# Side-chain replacements in a minibinder against a PfkB carbohydrate kinase domain protein

The target was the carbohydrate kinase PfkB domain-containing protein.

Target sequence: MKQERMAEKILPCMPFLDFFMPNLEEAQMITGLSDPEQMCSFFLEAGAKHVVLKMGARGSLLIGADGSRVRVPAFKVEVVDTTGCGDAWSAGFIAGLSRNLSLSEAAHLGSACGSLVASGLGSDAGIIDYESTQLFMATTPTLPLLD

Starting minibinder: NSIRRIDLEAPKTGRRFAVIELTFEESGERWIILIPLPRLPEDAEDDEEEEDELFRRLYETLKRLRQ

Here is the predicted structure of the unmutated complex.
Amino acid sequence: MKQERMAEKILPCMPFLDFFMPNLEEAQMITGLSDPEQMCSFFLEAGAKHVVLKMGARGSLLIGADGSRVRVPAFKVEVVDTTGCGDAWSAGFIAGLSRNLSLSEAAHLGSACGSLVASGLGSDAGIIDYESTQLFMATTPTLPLLD
Amino acid sequence: NSIRRIDLEAPKTGRRFAVIELTFEESGERWIILIPLPRLPEDAEDDEEEEDELFRRLYETLKRLRQ
Repeated sequence: MKQERMAEKILPCMPFLDFFMPNLEEAQMITGLSDPEQMCSFFLEAGAKHVVLKMGARGSLLIGADGSRVRVPAFKVEVVDTTGCGDAWSAGFIAGLSRNLSLSEAAHLGSACGSLVASGLGSDAGIIDYESTQLFMATTPTLPLLD
Repeated sequence: NSIRRIDLEAPKTGRRFAVIELTFEESGERWIILIPLPRLPEDAEDDEEEEDELFRRLYETLKRLRQ
């Protein structure tokens, strides 16, 4: 897809969004910027209330127009297949919000879901249920956050 | 709380983002969430199957985590 077409479709939506949740490549493509925080600022200035930037092994960054800020690490797992891990991150985050978790708690749940999918085999998730996911979060080291 | 897909006015179908509405039943608050899809350009297969797979995975993950 050409960079212009994606930007033309997405940018007018920003003022209507409570959350815009791109990965790093998508955000770079739309903004033309290299710095993750500048990418997030770009979308906030365009009108989004919150931006979630998913950066794979580098973790994720959530910044809100209200000043909220959550930096979330990826969990240290043996990666088998990253197919769908971004979708799992997003679904875990949304499920957390639906359970009335805080932004930070929901984002960490999203990170766990993404990591489980990246390390899982067979079934579409590697994710079994909420309780086992919480145990995974409590017992699994996280990857270092880079400034 | 409830989650539903929103169709924006005339998206190019399969064109590369999901829009989800999360409604909080106690407050009535609604949050609109847009998620870009990591799809290849037009010279890839442009069918809607990849979009359906996204929502199938989202639905299954939400189902597994709601309980």

All structures and changes in binding described here were computational predictions, and none was confirmed by measurement.

## Phe17→Tyr and Pro36→Tyr

In the starting binder, Phe17 on strand 2 only grazed target Lys9 and Ile10, while Pro36 on strand 3 lay against target Phe20, Pro22 and Glu26. As a result of replacing both with tyrosine, predicted affinity increased, and this design became the running best.

Tyr17 packed against target Ile10, and Tyr36 traded target Pro22 for Met6. The binder also shifted, its helix leaving target Ala91 and reaching Arg5. This design alone could not show which replacement helped.

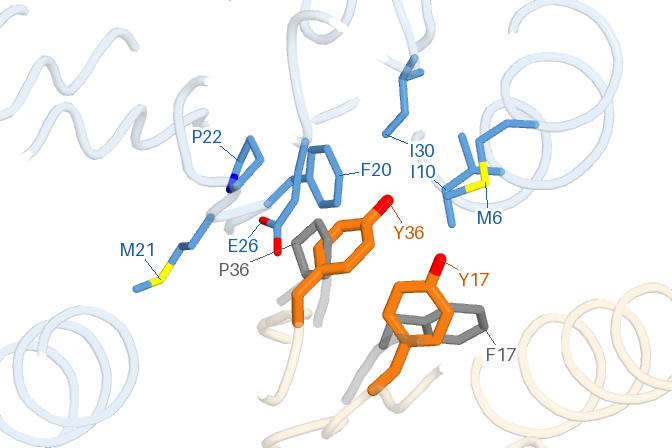
Phe17→Tyr and Pro36→Tyr, with old side chains gray, new ones orange, and target residues including Met6, Ile10, Phe20 and Glu26 blue. Dashes in these pictures mark polar contacts in a single prediction; the text counts only contacts that most of the models share.

## Ile33→Gly

Binder Ile33, on strand 3, rested on target Phe19, Met21 and Ile94. With Ile33→Gly, the binder was predicted to bind much as the running best did. Glycine merely brushed target Leu17 and Phe19, and the contacts did not explain why losing so much packing was tolerated. Isoleucine stayed.

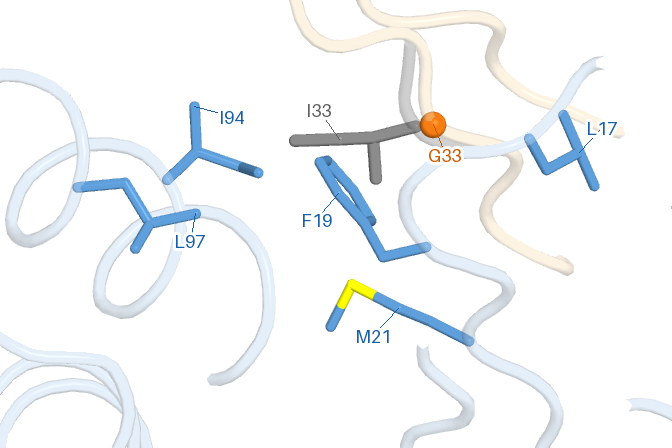
Ile33→Gly beside target Leu17, Phe19, Met21 and Ile94.

## Tyr36→Pro

The binder's Tyr36, which touched target Met6, Phe20 and Glu26, was returned to proline. The outcome was a more stable modelled complex, and this design, still carrying Tyr17, became the running best.

Pro36 gave up target Met6 and regained Pro22. Its compact ring probably fitted this spot better than a bulky phenol, which implied that the earlier gain had come from Tyr17.

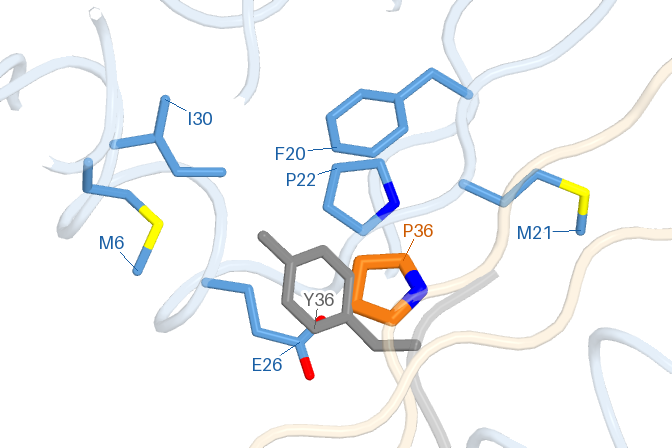
Tyr36→Pro beside target Met6, Phe20, Pro22 and Glu26.

## Ile35→Leu and Asp52→Glu

Ile35 on the binder's third strand contacted target Met21 and Ser90, and Asp52 on its helix formed salt bridges with target Arg5 and Lys9. After both replacements, predicted affinity held, and neither was kept. Leu35 added target Ile94, while Glu52 bridged only to Lys9. Both preserved the original chemistry, which may explain the tolerance.

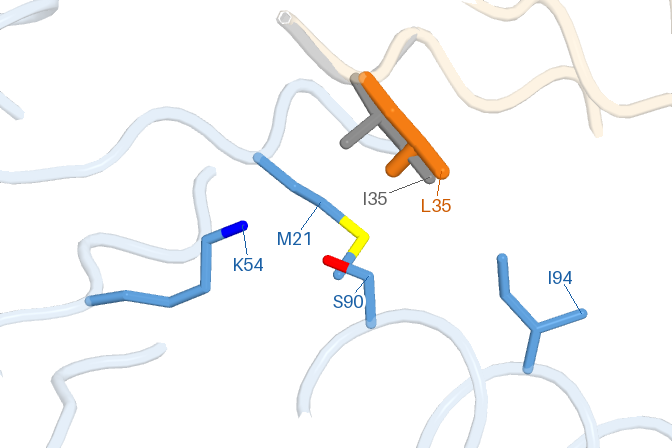
Ile35→Leu with target Met21, Ser90 and Ile94.

## Ile20→Phe

Binder Ile20, on strand 2, leaned on target Ile94. With Ile20→Phe, the binder was expected to bind about as before, so the running best stood. The ring met the same Ile94 and found no new partner, while binder Phe55 lost touch with target Met1.

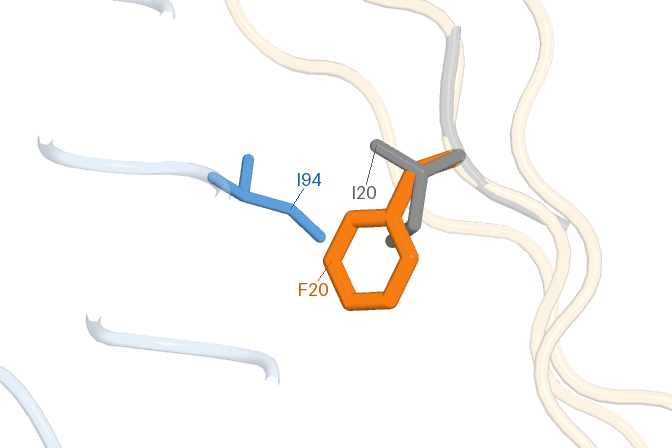
Ile20→Phe next to target Ile94.

## Ile20→Met

The same binder isoleucine, packed against target Ile94, next became methionine. This left the modelled complex about as stable as the running best, and Ile20 remained. Methionine also reached Ile94, suggesting that branched, aromatic and flexible hydrophobic side chains could all serve this contact.

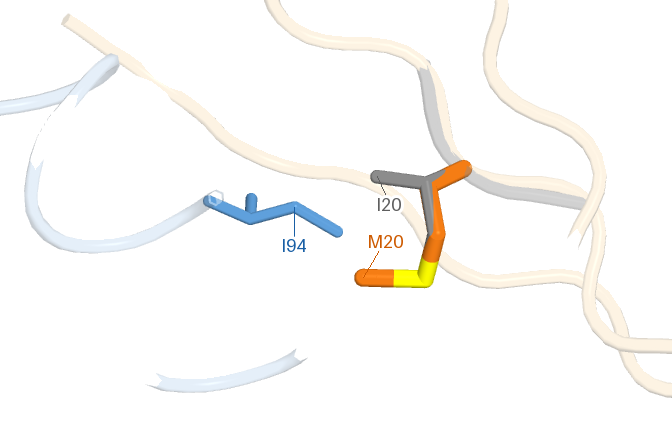
Ile20→Met next to target Ile94.

## Asn1→Gln

The binder's N-terminal Asn1 lay against target Ser98 and hydrogen-bonded to its backbone and to target Asn100. Following Asn1→Gln, computed affinity held, and the replacement was not adopted. Gln1 still touched Ser98 but lost the hydrogen bonds, and binder Ile3 came away from target Ile94 and Ser98. These terminal contacts probably contributed little.

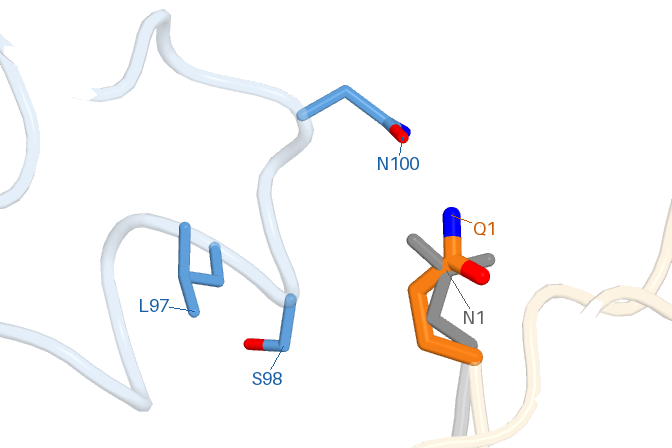
Asn1→Gln near target Leu97, Ser98 and Asn100.

## Trp31→Arg and Pro36→Leu

On binder strand 3, Trp31 covered target Asp18, Phe19, Leu97 and Leu103, and Pro36 met target Phe20, Pro22 and Glu26. With both replaced, the binder was predicted to bind less avidly than the running best, and the design was set aside.

Arg31 retained only target Asp18, and Leu36 lost target Pro22. Removing the indole from a hydrophobic patch was a plausible cause, although this design did not separate the replacements.

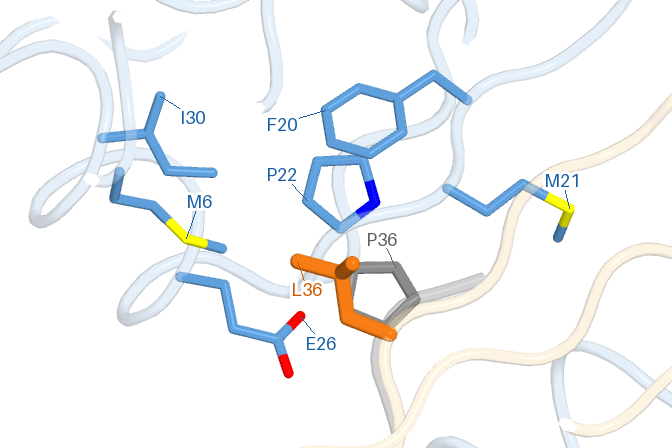
Pro36→Leu beside target Phe20, Pro22 and Glu26.

## Lys63→Phe and Arg66→Val

At the end of the binder helix, Lys63 and Arg66 both touched target Phe16. Arg66 also hydrogen-bonded to that residue's backbone, paired with target Asp18 and sat near target Lys49. Replacing both left the predicted stability of the complex essentially unchanged, and neither was carried forward.

Phe63 and Val66 still packed against Phe16. The loss of arginine's polar bonds may have been offset by relief of its repulsion with Lys49.

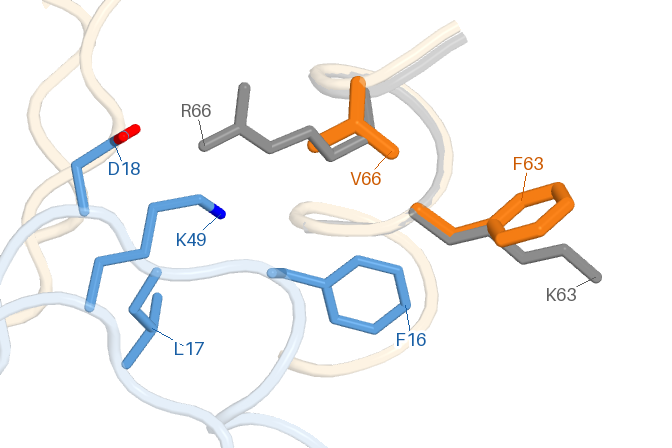
Lys63→Phe and Arg66→Val with target Phe16, Asp18 and Lys49.

## Phe24→Leu

Binder Phe24, on strand 2, made only glancing contact with target Leu97 and Asn100. After Phe24→Leu, predicted affinity held, as did the running best. Leucine just skimmed Asn100, consistent with a position at the margin of the interface.

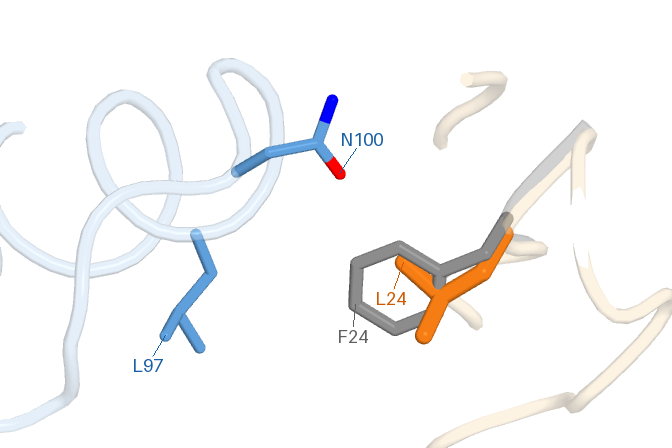
Phe24→Leu near target Leu97 and Asn100.

## Tyr59→Trp

Tyr59 on the binder helix lay across target Pro12, Cys13 and Phe16. With Tyr59→Trp, the modelled binder bound about as well as before, and tyrosine stayed. The indole covered the same residues, so its extra area apparently added nothing useful. Binder Phe55 again lost target Met1.

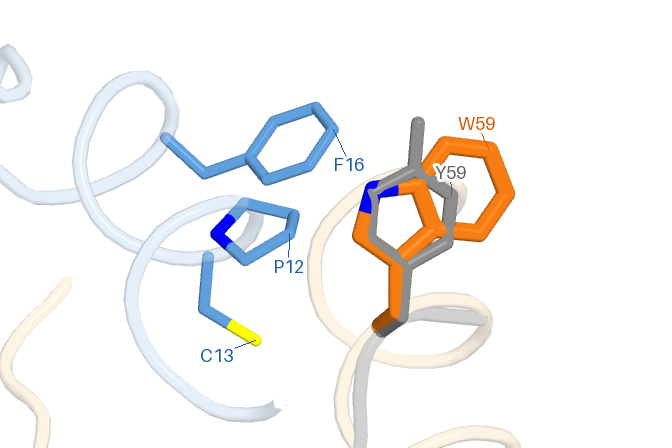
Tyr59→Trp against target Pro12, Cys13 and Phe16.

## Trp31→Lys

Binder Trp31, seated on target Asp18, Phe19, Leu97 and Leu103, was changed to lysine. The replacement greatly destabilized the predicted complex relative to the running best and was dropped.

Lys31 touched only Asp18, the binder moved, and its N-terminus lost contacts with target Ser98 and Asn100. A slender, charged side chain was presumably a poor substitute for a broad ring over phenylalanine and leucines, and no salt bridge to Asp18 appeared in return.

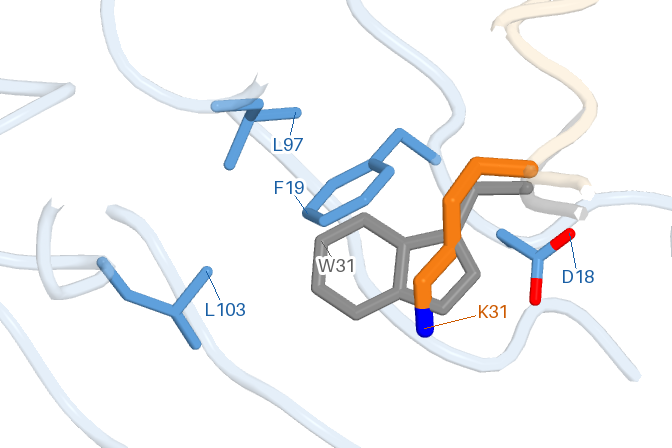
Trp31→Lys among target Asp18, Phe19, Leu97 and Leu103.

## Ile35→Thr

Binder Ile35 packed against target Met21 and Ser90. Following Ile35→Thr, computed affinity stayed level with the running best, which was retained. Threonine exchanged that packing for a hydrogen bond to the backbone of Met21, perhaps a roughly even trade.

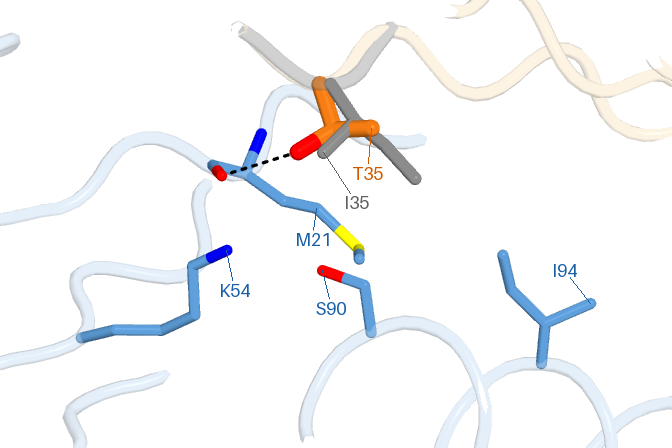
Ile35→Thr with target Met21, Lys54 and Ser90.

## Pro38→Ile and Phe55→Tyr

Pro38, in a binder loop, scarcely reached target Asp87, whereas Phe55 on the helix nestled among target Met1, Met6, Lys9 and Ile10. With both replacements, the binder was predicted to bind far less avidly, and the running best stood.

In a shifted pose, Ile38 met target Met6, Glu26 and Met29, but Tyr55 had no persistent partner, and the helix lost packing against target Met1 and Arg5. A hydroxyl may have been hard to bury in that largely nonpolar site, or losing proline may have reshaped the loop. Neither replacement was tried alone.

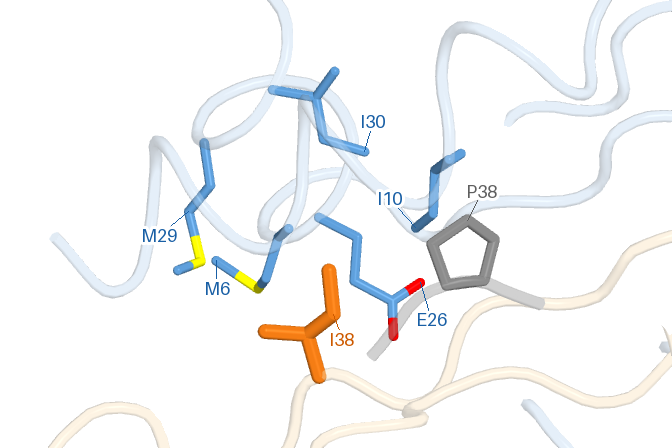
Pro38→Ile near target Met6, Glu26 and Met29, with the old binder superimposed on the new pose.

## Trp31→Arg

Arginine now replaced binder Trp31 by itself, at the patch formed by target Asp18, Phe19, Leu97 and Leu103. The outcome was a modelled complex far less stable than the running best, so tryptophan stayed.

Like lysine, arginine kept only Asp18 and the pose changed, again pointing to lost hydrophobic burial. Why the penalty had been milder alongside Pro36→Leu was not evident from the contacts.

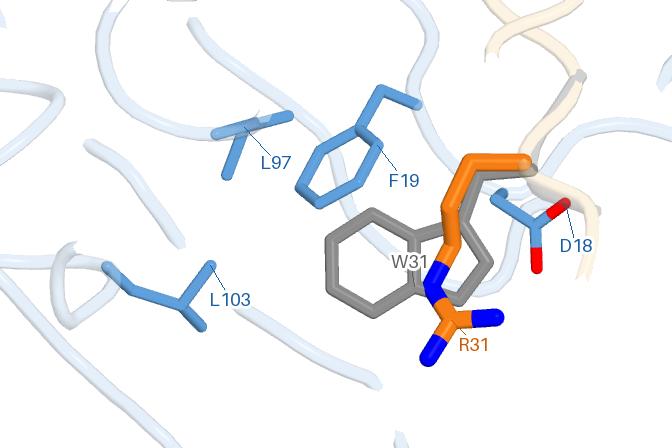
Trp31→Arg among target Asp18, Phe19, Leu97 and Leu103.

## Asp46→Gln

Asp46, in the loop before the binder helix, was only just in reach of target Met1. After Asp46→Gln, predicted affinity held, and the replacement was not kept. Glutamine merely grazed target Lys2, so the charge here seemed to matter little.

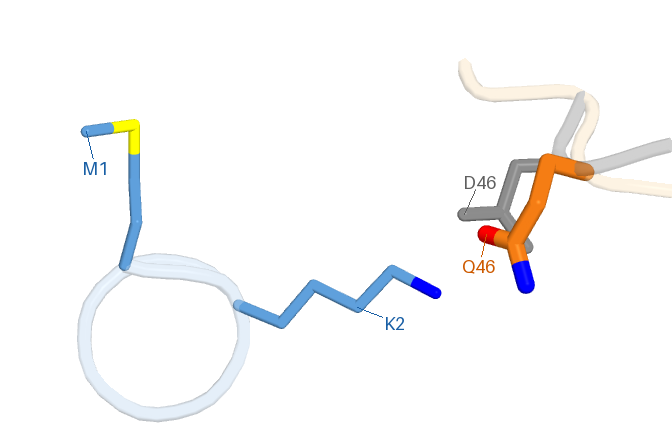
Asp46→Gln near target Met1 and Lys2.

## Trp31→Arg and Ile32→Lys

Binder Trp31 spanned target Asp18, Phe19, Leu97 and Leu103, and its neighbor Ile32 made backbone hydrogen bonds with target Asp18 and Phe19. With both replaced, the binder was expected to bind far less avidly than the running best, and the design was discarded.

Lys32 preserved the backbone bonds and added packing against target Leu17, but Arg31 again held only Asp18 and the binder shifted. Since Trp31→Arg alone had been very costly, it probably accounted for this result.

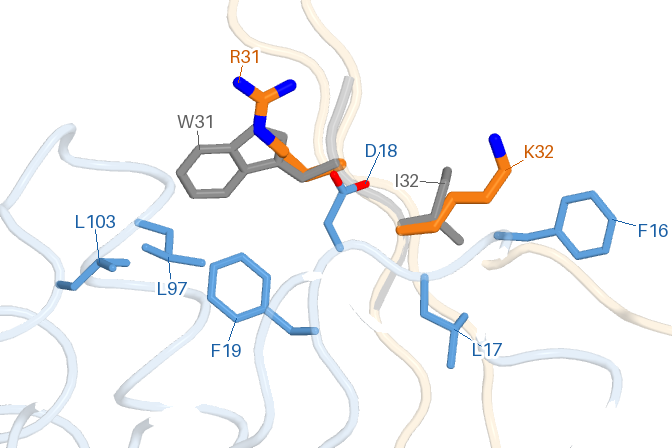
Trp31→Arg and Ile32→Lys with target Leu17, Asp18, Phe19, Leu97 and Leu103.

## Ile32→Trp and Leu62→Met

Binder Ile32 bonded through its backbone to target Asp18 and Phe19, and Leu62 on the helix sat against target Cys13, Phe16 and Leu17. Together, the replacements destabilized the predicted complex relative to the running best and were not kept.

Trp32 and Met62 maintained those contacts, though binder Arg66 lost its salt bridge to target Asp18. That bridge had been lost earlier without a net penalty, so the contacts offered no clear explanation.

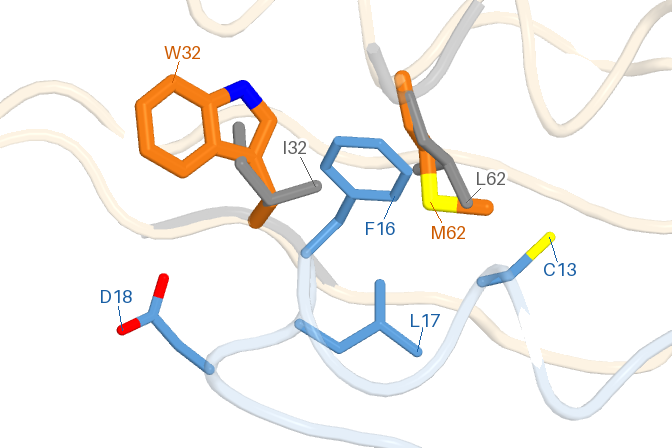
Ile32→Trp and Leu62→Met with target Cys13, Phe16, Leu17 and Asp18.

## The overall best design

Final sequence: NSIRRIDLEAPKTGRRYAVIELTFEESGERWIILIPLPRLPEDAEDDEEEEDELFRRLYETLKRLRQ

The best design emerged from the return to Pro36 and differed from the start only by Phe17→Tyr, yet it was predicted to bind far better, with a confidently modelled interface. Strand 3 kept its backbone pairing with the target. The helix, originally against target Asp87, Ala91, Ala95 and Ile127, now lay along the target's N-terminal stretch from Met1 to Asp18. Tyr17 may have favored this arrangement, though its packing against target Ile10 hardly explained so large a change.

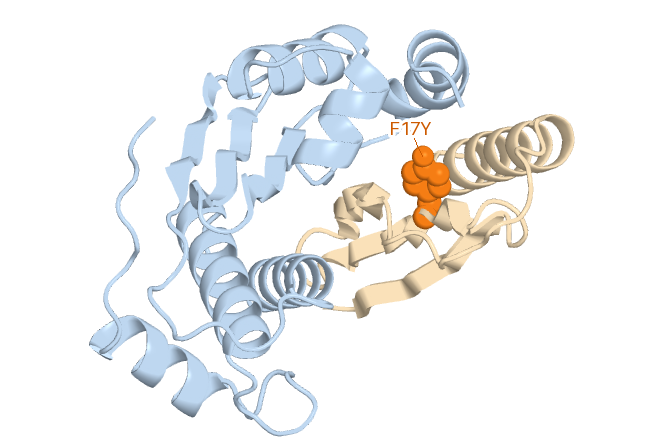
The final complex, with the target pale blue, the binder pale orange and the Phe17→Tyr side chain as orange spheres.

## What this target wants from a binder

The predictions favored a binder strand paired through the backbones of residues 32 and 34 with target Asp18, Phe19 and Met21. On that strand they favored tryptophan at 31, covering target Phe19, Leu97 and Leu103, and proline over tyrosine at 36. On the neighboring strand, tyrosine was preferred to phenylalanine at 17. The favored helix laid Phe55, Tyr59 and Leu62 on the target's nonpolar N-terminal surface, with acidic Glu48 and Asp52 near target Arg5 and Lys9.

Binder positions 1, 20, 24, 33, 35, 46, 52, 59, 63 and 66 accepted the replacements tried without predicted gain. The clearest thing to avoid was lysine or arginine at 31. The predictions also strongly disfavored Pro38→Ile with Phe55→Tyr and, less severely, Ile32→Trp with Leu62→Met, although neither loss could be assigned to a single replacement.